User: The target is uroporphyrin-III C-methyltransferase: MSMITIKRVYSDPEDADGFRVLVDRIWPRGMSKENAKLDLWMKDVAPSNELRKWFSHDPDKWDEFKTRYLKELEDKKELITHLKSLEYTNKTLTLIYSARDEKHNNAVVLRELLNKTLGD
The starting minibinder is: MELDASGMTKEERDALRRLSLRVTYRAVKAVENSKKLSEAEKREALEVIFEALKIITKGLWKAEQ

Co-folded model of the target and the binder:
């Protein structure tokens, strides 16, 4: 049985995390590559800089952010397939993100998308 | 098996990554769209395809460290 989880990059890495992929465009401030324990940085799957700046972590924009990010992801099907392959081959895929808001971030949208496609 | 990408330039690694993702996506679609493969055969084919991608991308990531 495979699963997709999300975790803040500043939380301690655990073996249960499985394959750890950073899905932010910008490297997390104050984090070394050694301490992040990432298996992959997939910056191209992250929201565009324009979308990120427009959203500015504003919860009132969350529904529109989800819609616009999902539209961007329609052009990135190869990356979505890659993420599904990582879930399939590693038992657990953990989407790593840096945002403080654990409920309104790009990793939440990605997990929802991946759970709607093949691979569970 | 592991890909040793340590002698590749960044441009070569980026090109291999891009090509590998494209090939994988098309192979997955071909398997999914097959009318002749059983569900078990499709699952086996996907395992082979995904393991190949894992080997390539792990080697590329290791070389970037």
């Amino acid at each position: 049985m495979s699963m997709i989880t999300i975790k803040r990059v500043y939380s301690d890495p655990e073996d249960a995390d499985g394959f750890r992929v950073l899905v932010d465009r910008i490297w997390p401030r104050g984090m070394s590559k050694e301490n992040a324990k990432l298996d992959l940085w997939m910056k191209d799957v992250a929201p565009s800089n324009e979308l990120r700046k427009w959203f500015s972590h504003d919860p009132d924009k969350w529904d529109e952010f989800k819609t616009r990010y999902l539209k961007e992801l329609e052009d990135k099907k190869e990356l979505i397939t890659h993420l599904k392959s990582l879930e399939y081959t590693n038992k657990t895929l953990t989407l790593i993100y840096s945002a403080r808001d654990e409920k309104h971030n790009n990793a939440v949208v990605l997990r929802e998308l991946l759970n709607k496609t093949l691979g569970d | 098996m592991e890909l040793d990408a340590s002698g590749m330039t960044k441009e070569e690694r980026d090109a291999l990554r891009r090509l590998s993702l494209r090939v994988t996506y098309r192979a997955v679609k071909a398997v999914e769209n097959s009318k002749k493969l059983s569900e078990a055969e499709k699952r086996e084919a996907l395992e082979v395809i995904f393991e190949a991608l894992k080997i390539i991308t792990k080697g590329l990531w290791k070389a970037e460290q």

Expert: Every structure and binding outcome here comes from computation rather than experiment.

User: Would Y25->N + E32->D in the binder be expected to disrupt binding?

Expert: Yes, predicted binding weakens. Binder Y25, on helix 1, lies against target K77 and E78, while binder E32 grazes target L118. The variant cannot be placed reliably, so its contacts are unknown, and this pair alone cannot show which substitution is responsible.

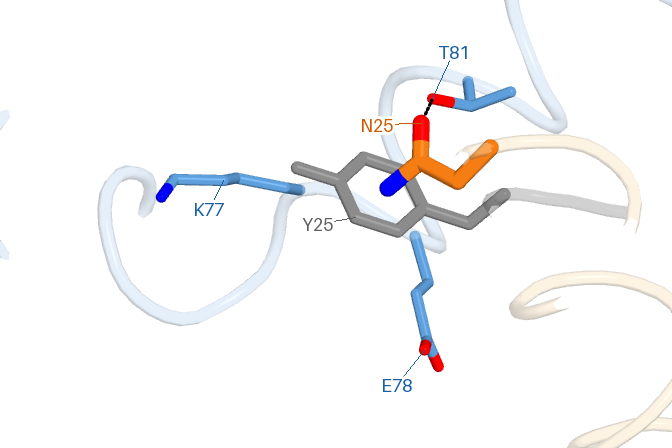
Y25->N is shown with the old side chain gray, the new one orange, and target K77, E78 and T81 blue. In every panel, a dashed line is a polar contact in that particular model; the discussion ignores those that don't recur across predictions.

User: Does Y25->N alone make the modelled binder less effective?

Expert: Yes, it is predicted to be less effective, again with an uncertain placement. Small, polar asparagine probably cannot replace a ring resting on the carbon stems of target K77 and E78. The starting sequence remains the working design.

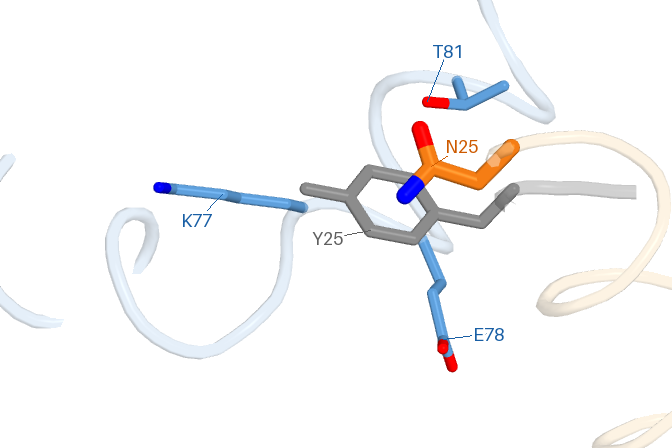
Y25->N is shown beside target K77, E78 and T81.

User: Would L53->H likely compromise the binder's hold?

Expert: Yes, the predicted hold loosens. Binder L53, on helix 2, sits against target H82, whereas the variant has no dependable docking arrangement. A polar ring may fit poorly where leucine supplies a nonpolar surface, and L53 stays.

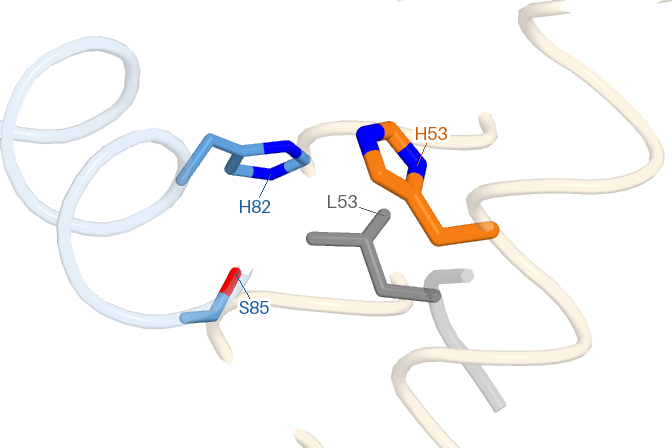
L53->H is shown beside target H82 and S85.

User: Would E32->L disrupt predicted binding?

Expert: No, modelled binding looks undisturbed. Leucine only brushes target L118, as glutamate does. Binder K54 gains packing and a backbone hydrogen bond with target T89, without a net benefit, so the substitution is dropped.

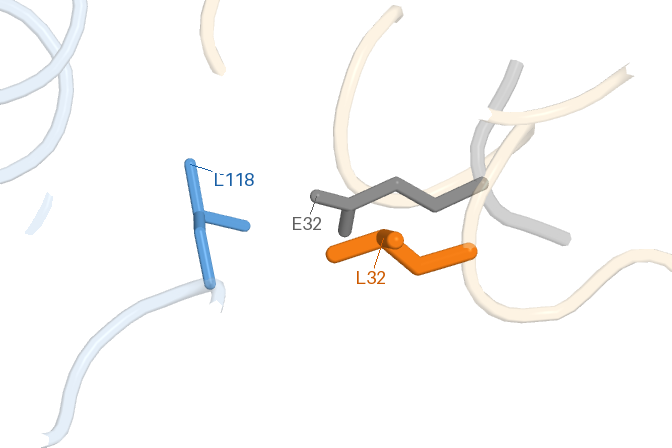
E32->L is shown near target L118.

User: Does E32->Q render the binder less effective in the predictions?

Expert: No, it is predicted to be about equally effective. Glutamine rests more fully against target L118, and binder K54 meets target T89. Closer contact at this edge seems to count for little, and E32 stays.

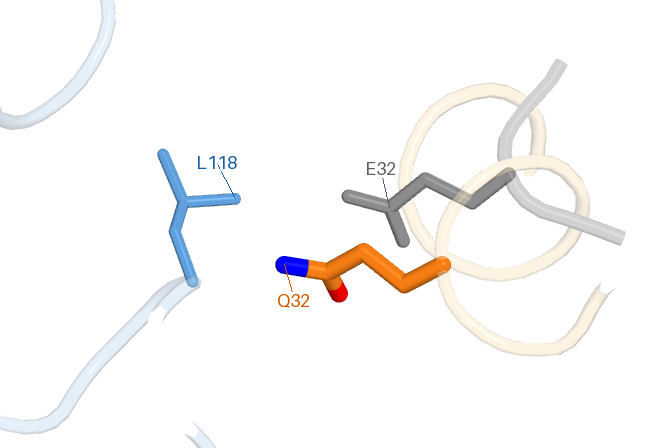
E32->Q is shown near target L118.

User: Would L21->K + T24->K likely compromise the hold?

Expert: Yes, the predicted hold is far weaker. Binder L21 leans on target H82 and binder T24 skims target T81, but the variant's placement is unreliable. Crowding long, charged side chains into this region is plausibly costly, though their effects cannot be separated. Neither is kept.

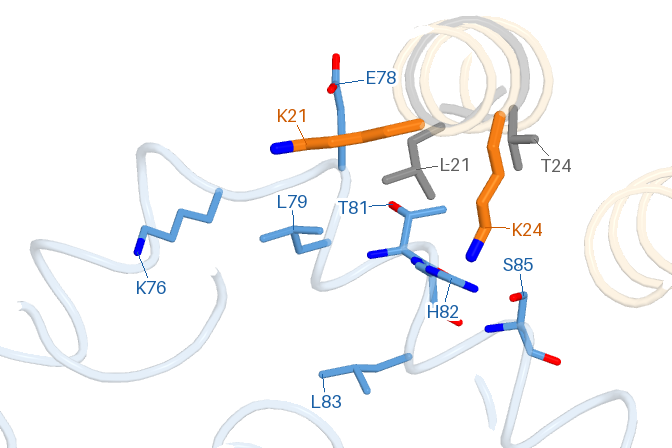
L21->K + T24->K is overlaid on the earlier design's pose, near target residues including E78, T81 and H82.

User: Would R43->A be expected to disrupt binding?

Expert: No, predicted binding looks undisturbed. Both arginine and alanine make only glancing contact with target Y88. Binder E47 loses its hydrogen bond to that tyrosine, suggesting the bond is dispensable. The working design is unchanged.

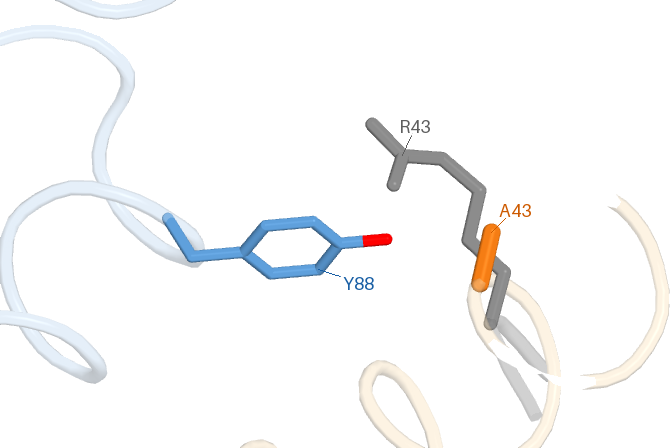
R43->A is shown near target Y88.

User: Does Y25->F make the modelled binder less effective?

Expert: No, it is computed to be about as effective. Phenylalanine covers target K77 and E78 as tyrosine does, and binder K54 adds a hydrogen bond to the backbone of target T89. Given the loss with asparagine, the ring appears to matter more than the hydroxyl. Y25 stays.

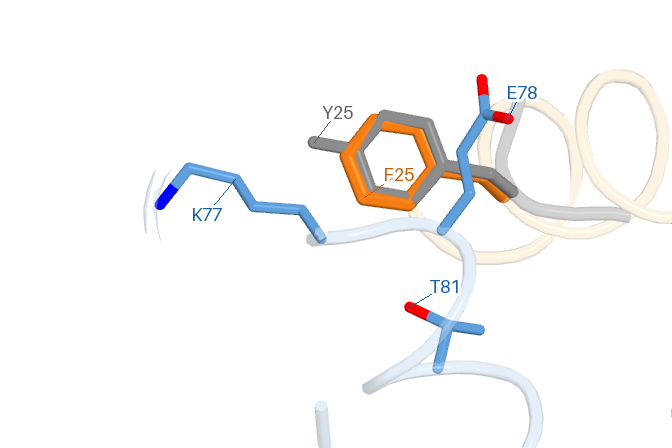
Y25->F is shown beside target K77, E78 and T81.

User: Would L46->Y likely compromise the hold?

Expert: Unlikely; the hold is predicted to tighten. Binder L46, on helix 2, makes no lasting contact, whereas tyrosine reaches target Y88 and L118, probably covering more nonpolar surface. Binder V28 and F50 also meet target L118, and binder R22 forms a salt bridge with target E78, although binder E47 loses its hydrogen bond to target Y88. This becomes the working design.

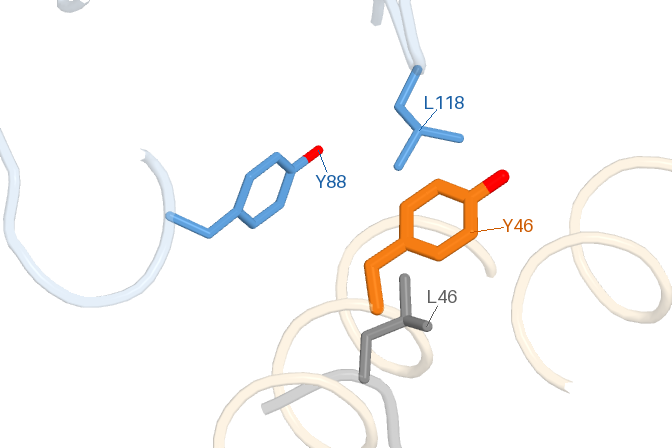
L46->Y is shown beside target Y88 and L118.

User: Would Y46->R + K54->R disrupt predicted binding?

Expert: Yes, modelled binding weakens. Binder R46 loses tyrosine's contact with target Y88 and scarcely reaches L118. Binder R54 still lies against target T89 but lacks lysine's hydrogen bond to its backbone. Either loss could contribute, and the pair is discarded.

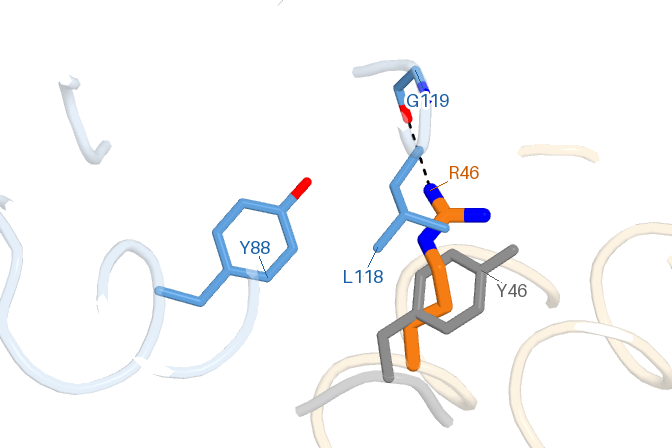
Y46->R is shown near target Y88, L118 and G119.

User: Does Y46->F render the binder less effective in the predictions?

Expert: Yes, it is predicted to be less effective. Phenylalanine does not stay against target Y88 and L118. Binder R22 loses its salt bridge and V28 leaves target L118, though binder W61 gains packing with target L38 and W41. The hydroxyl may help position the ring, but no hydrogen bond to the target explains this. Y46 stays.

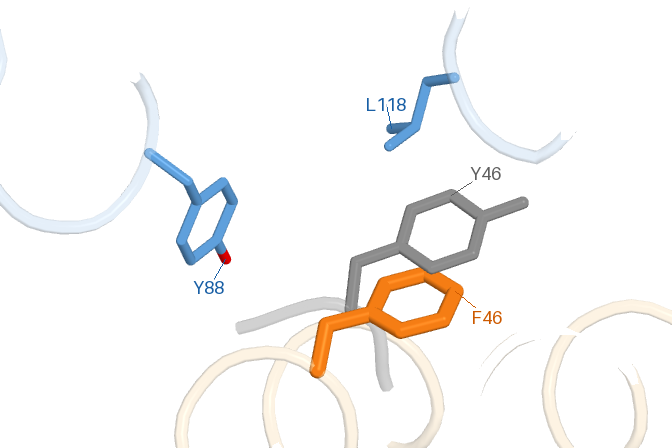
Y46->F is shown near target Y88 and L118.

User: Would K54->L likely compromise the hold?

Expert: Unlikely; the predicted hold tightens greatly. Lysine's packing and backbone hydrogen bond with target T89 give way to light contacts with target F19, L86, T89 and N90. Further along helix 2, binder T57 gains contact with target L40 and a hydrogen bond to target H82, while binder W61 hydrogen-bonds to the backbone of target L38.

Leucine may suit this partly hydrophobic patch and let the helix settle better. The gain comes despite binder R22 losing its salt bridge, V28 leaving target L118 and binder Y46 leaving target Y88. The working design takes L54.

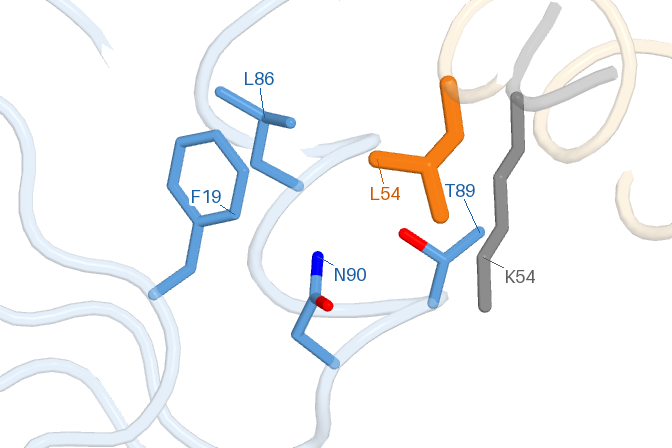
K54->L is shown beside target F19, L86, T89 and N90.

User: Would E39->P be expected to disrupt binding?

Expert: No, predicted binding looks undisturbed. Neither residue engages the target steadily. Proline often breaks helices, but this spot in helix 2 seems to tolerate it. It is not adopted.

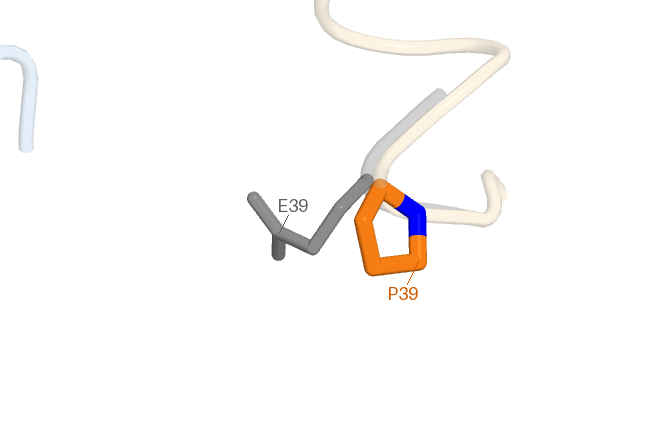
E39->P is shown with no target residue close enough to draw.

User: Does E32->K make the modelled binder less effective?

Expert: No, it is predicted to be about equally effective. Lysine grazes target L118 like glutamate, and binder E47 regains its hydrogen bond to target Y88. Charge here appears unimportant, and E32 stays.

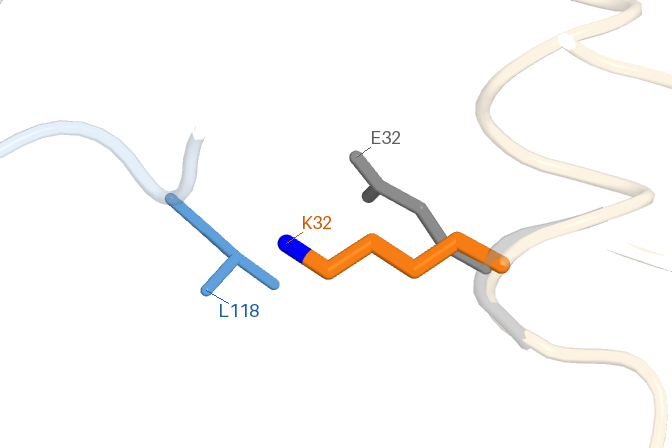
E32->K is shown near target L118.

User: Would Y46->F + L54->N likely compromise the hold?

Expert: Yes, the predicted hold weakens sharply. Binder Y46 lacks a lasting contact in the working design, while F46 meets target Y88 and L118, and binder F50 also reaches that leucine. However, binder N54 rests only on target T89, binder T57 leaves target L40, and binder W61 loses its hydrogen bond to target L38. Losing the nonpolar side chain at binder position 54 is a plausible cause, though it is not isolated here. Neither substitution is kept.

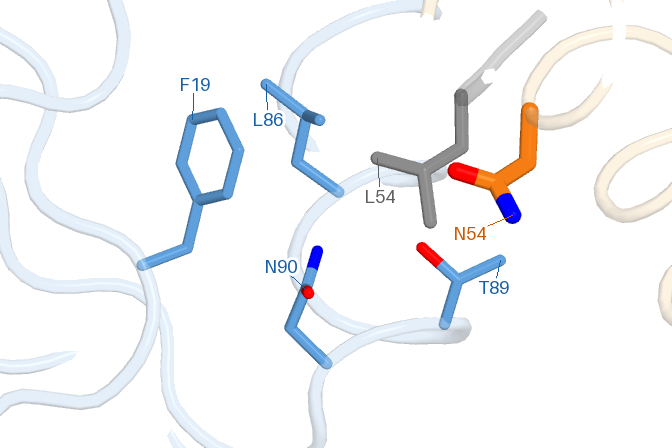
L54->N is shown beside target F19, L86, T89 and N90.

User: Would M1->P + E51->Q disrupt predicted binding?

Expert: No, it is predicted to enhance binding. Binder position 1, in a loop, engages the target in neither form, and binder Q51 skims target T89 just as E51 does. The contacts do not explain the gain, and neither substitution can be credited alone. Both join the working design.

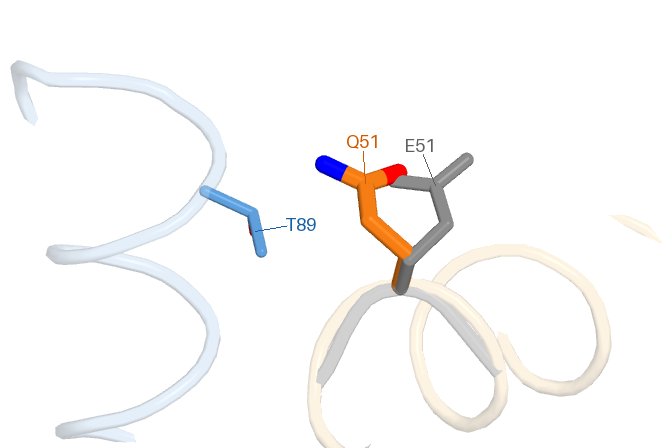
E51->Q is shown near target T89.

User: Does R26->D + E39->P render the modelled binder less effective?

Expert: No, it is computed to be about as effective. These binder positions, one on each helix, form no persistent target contacts before or after, which probably explains their tolerance. The pair is left out.

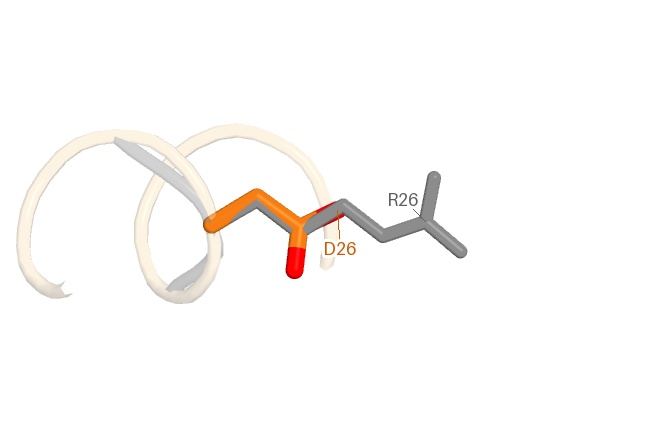
R26->D is shown with no target residue within drawing range.

User: Would E32->K + V48->A likely compromise the hold?

Expert: Unlikely; the predicted hold stays about the same. Binder E32 and V48 have no consistent contact with the target in the working design, and neither do their replacements. Neither is carried forward.

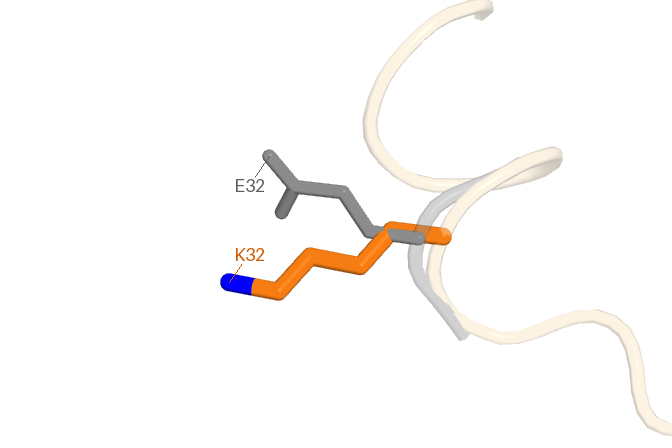
E32->K is shown with no target residue near enough to draw.

User: Which design is best overall, and what does this target want?

Expert: The best carries M1->P + L46->Y + E51->Q + K54->L and is predicted to bind far better than the start, with a confidently modelled interface: PELDASGMTKEERDALRRLSLRVTYRAVKAVENSKKLSEAEKREAYEVIFQALLIITKGLWKAEQ

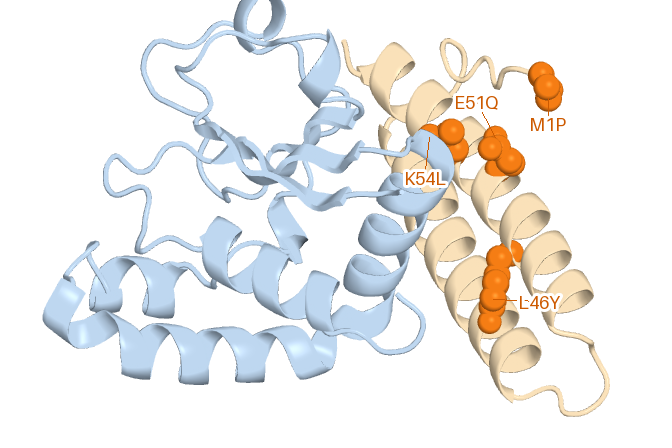
The final complex is shown with the target pale blue, the binder pale orange, and side chains differing from the start as orange spheres.

The predictions favor a largely nonpolar face around target H82, with leucines at binder positions 21 and 53 and a hydrogen-bonding threonine at 57. Aromatic rings flank it: binder Y25, or phenylalanine, on target K77 and E78; binder F50 on target S85 and Y88; and binder W61 on the target loop from L38 to W41. The roles of binder F50, T57 and W61 rest on contacts alone, since no variant replaces them.

On the binder, leucine is strongly favored over lysine at 54. Tyrosine is preferred at 46, although its contacts fade once L54 is present, and P1 with Q51 helps for unclear reasons. Positions 26, 32, 39, 43 and 48 tolerate change with little reward. The predictions argue against asparagine at 25 and histidine at 53 and, on the weaker evidence of paired substitutions, against lysines at 21 and 24, arginine at 46, and arginine or asparagine at 54.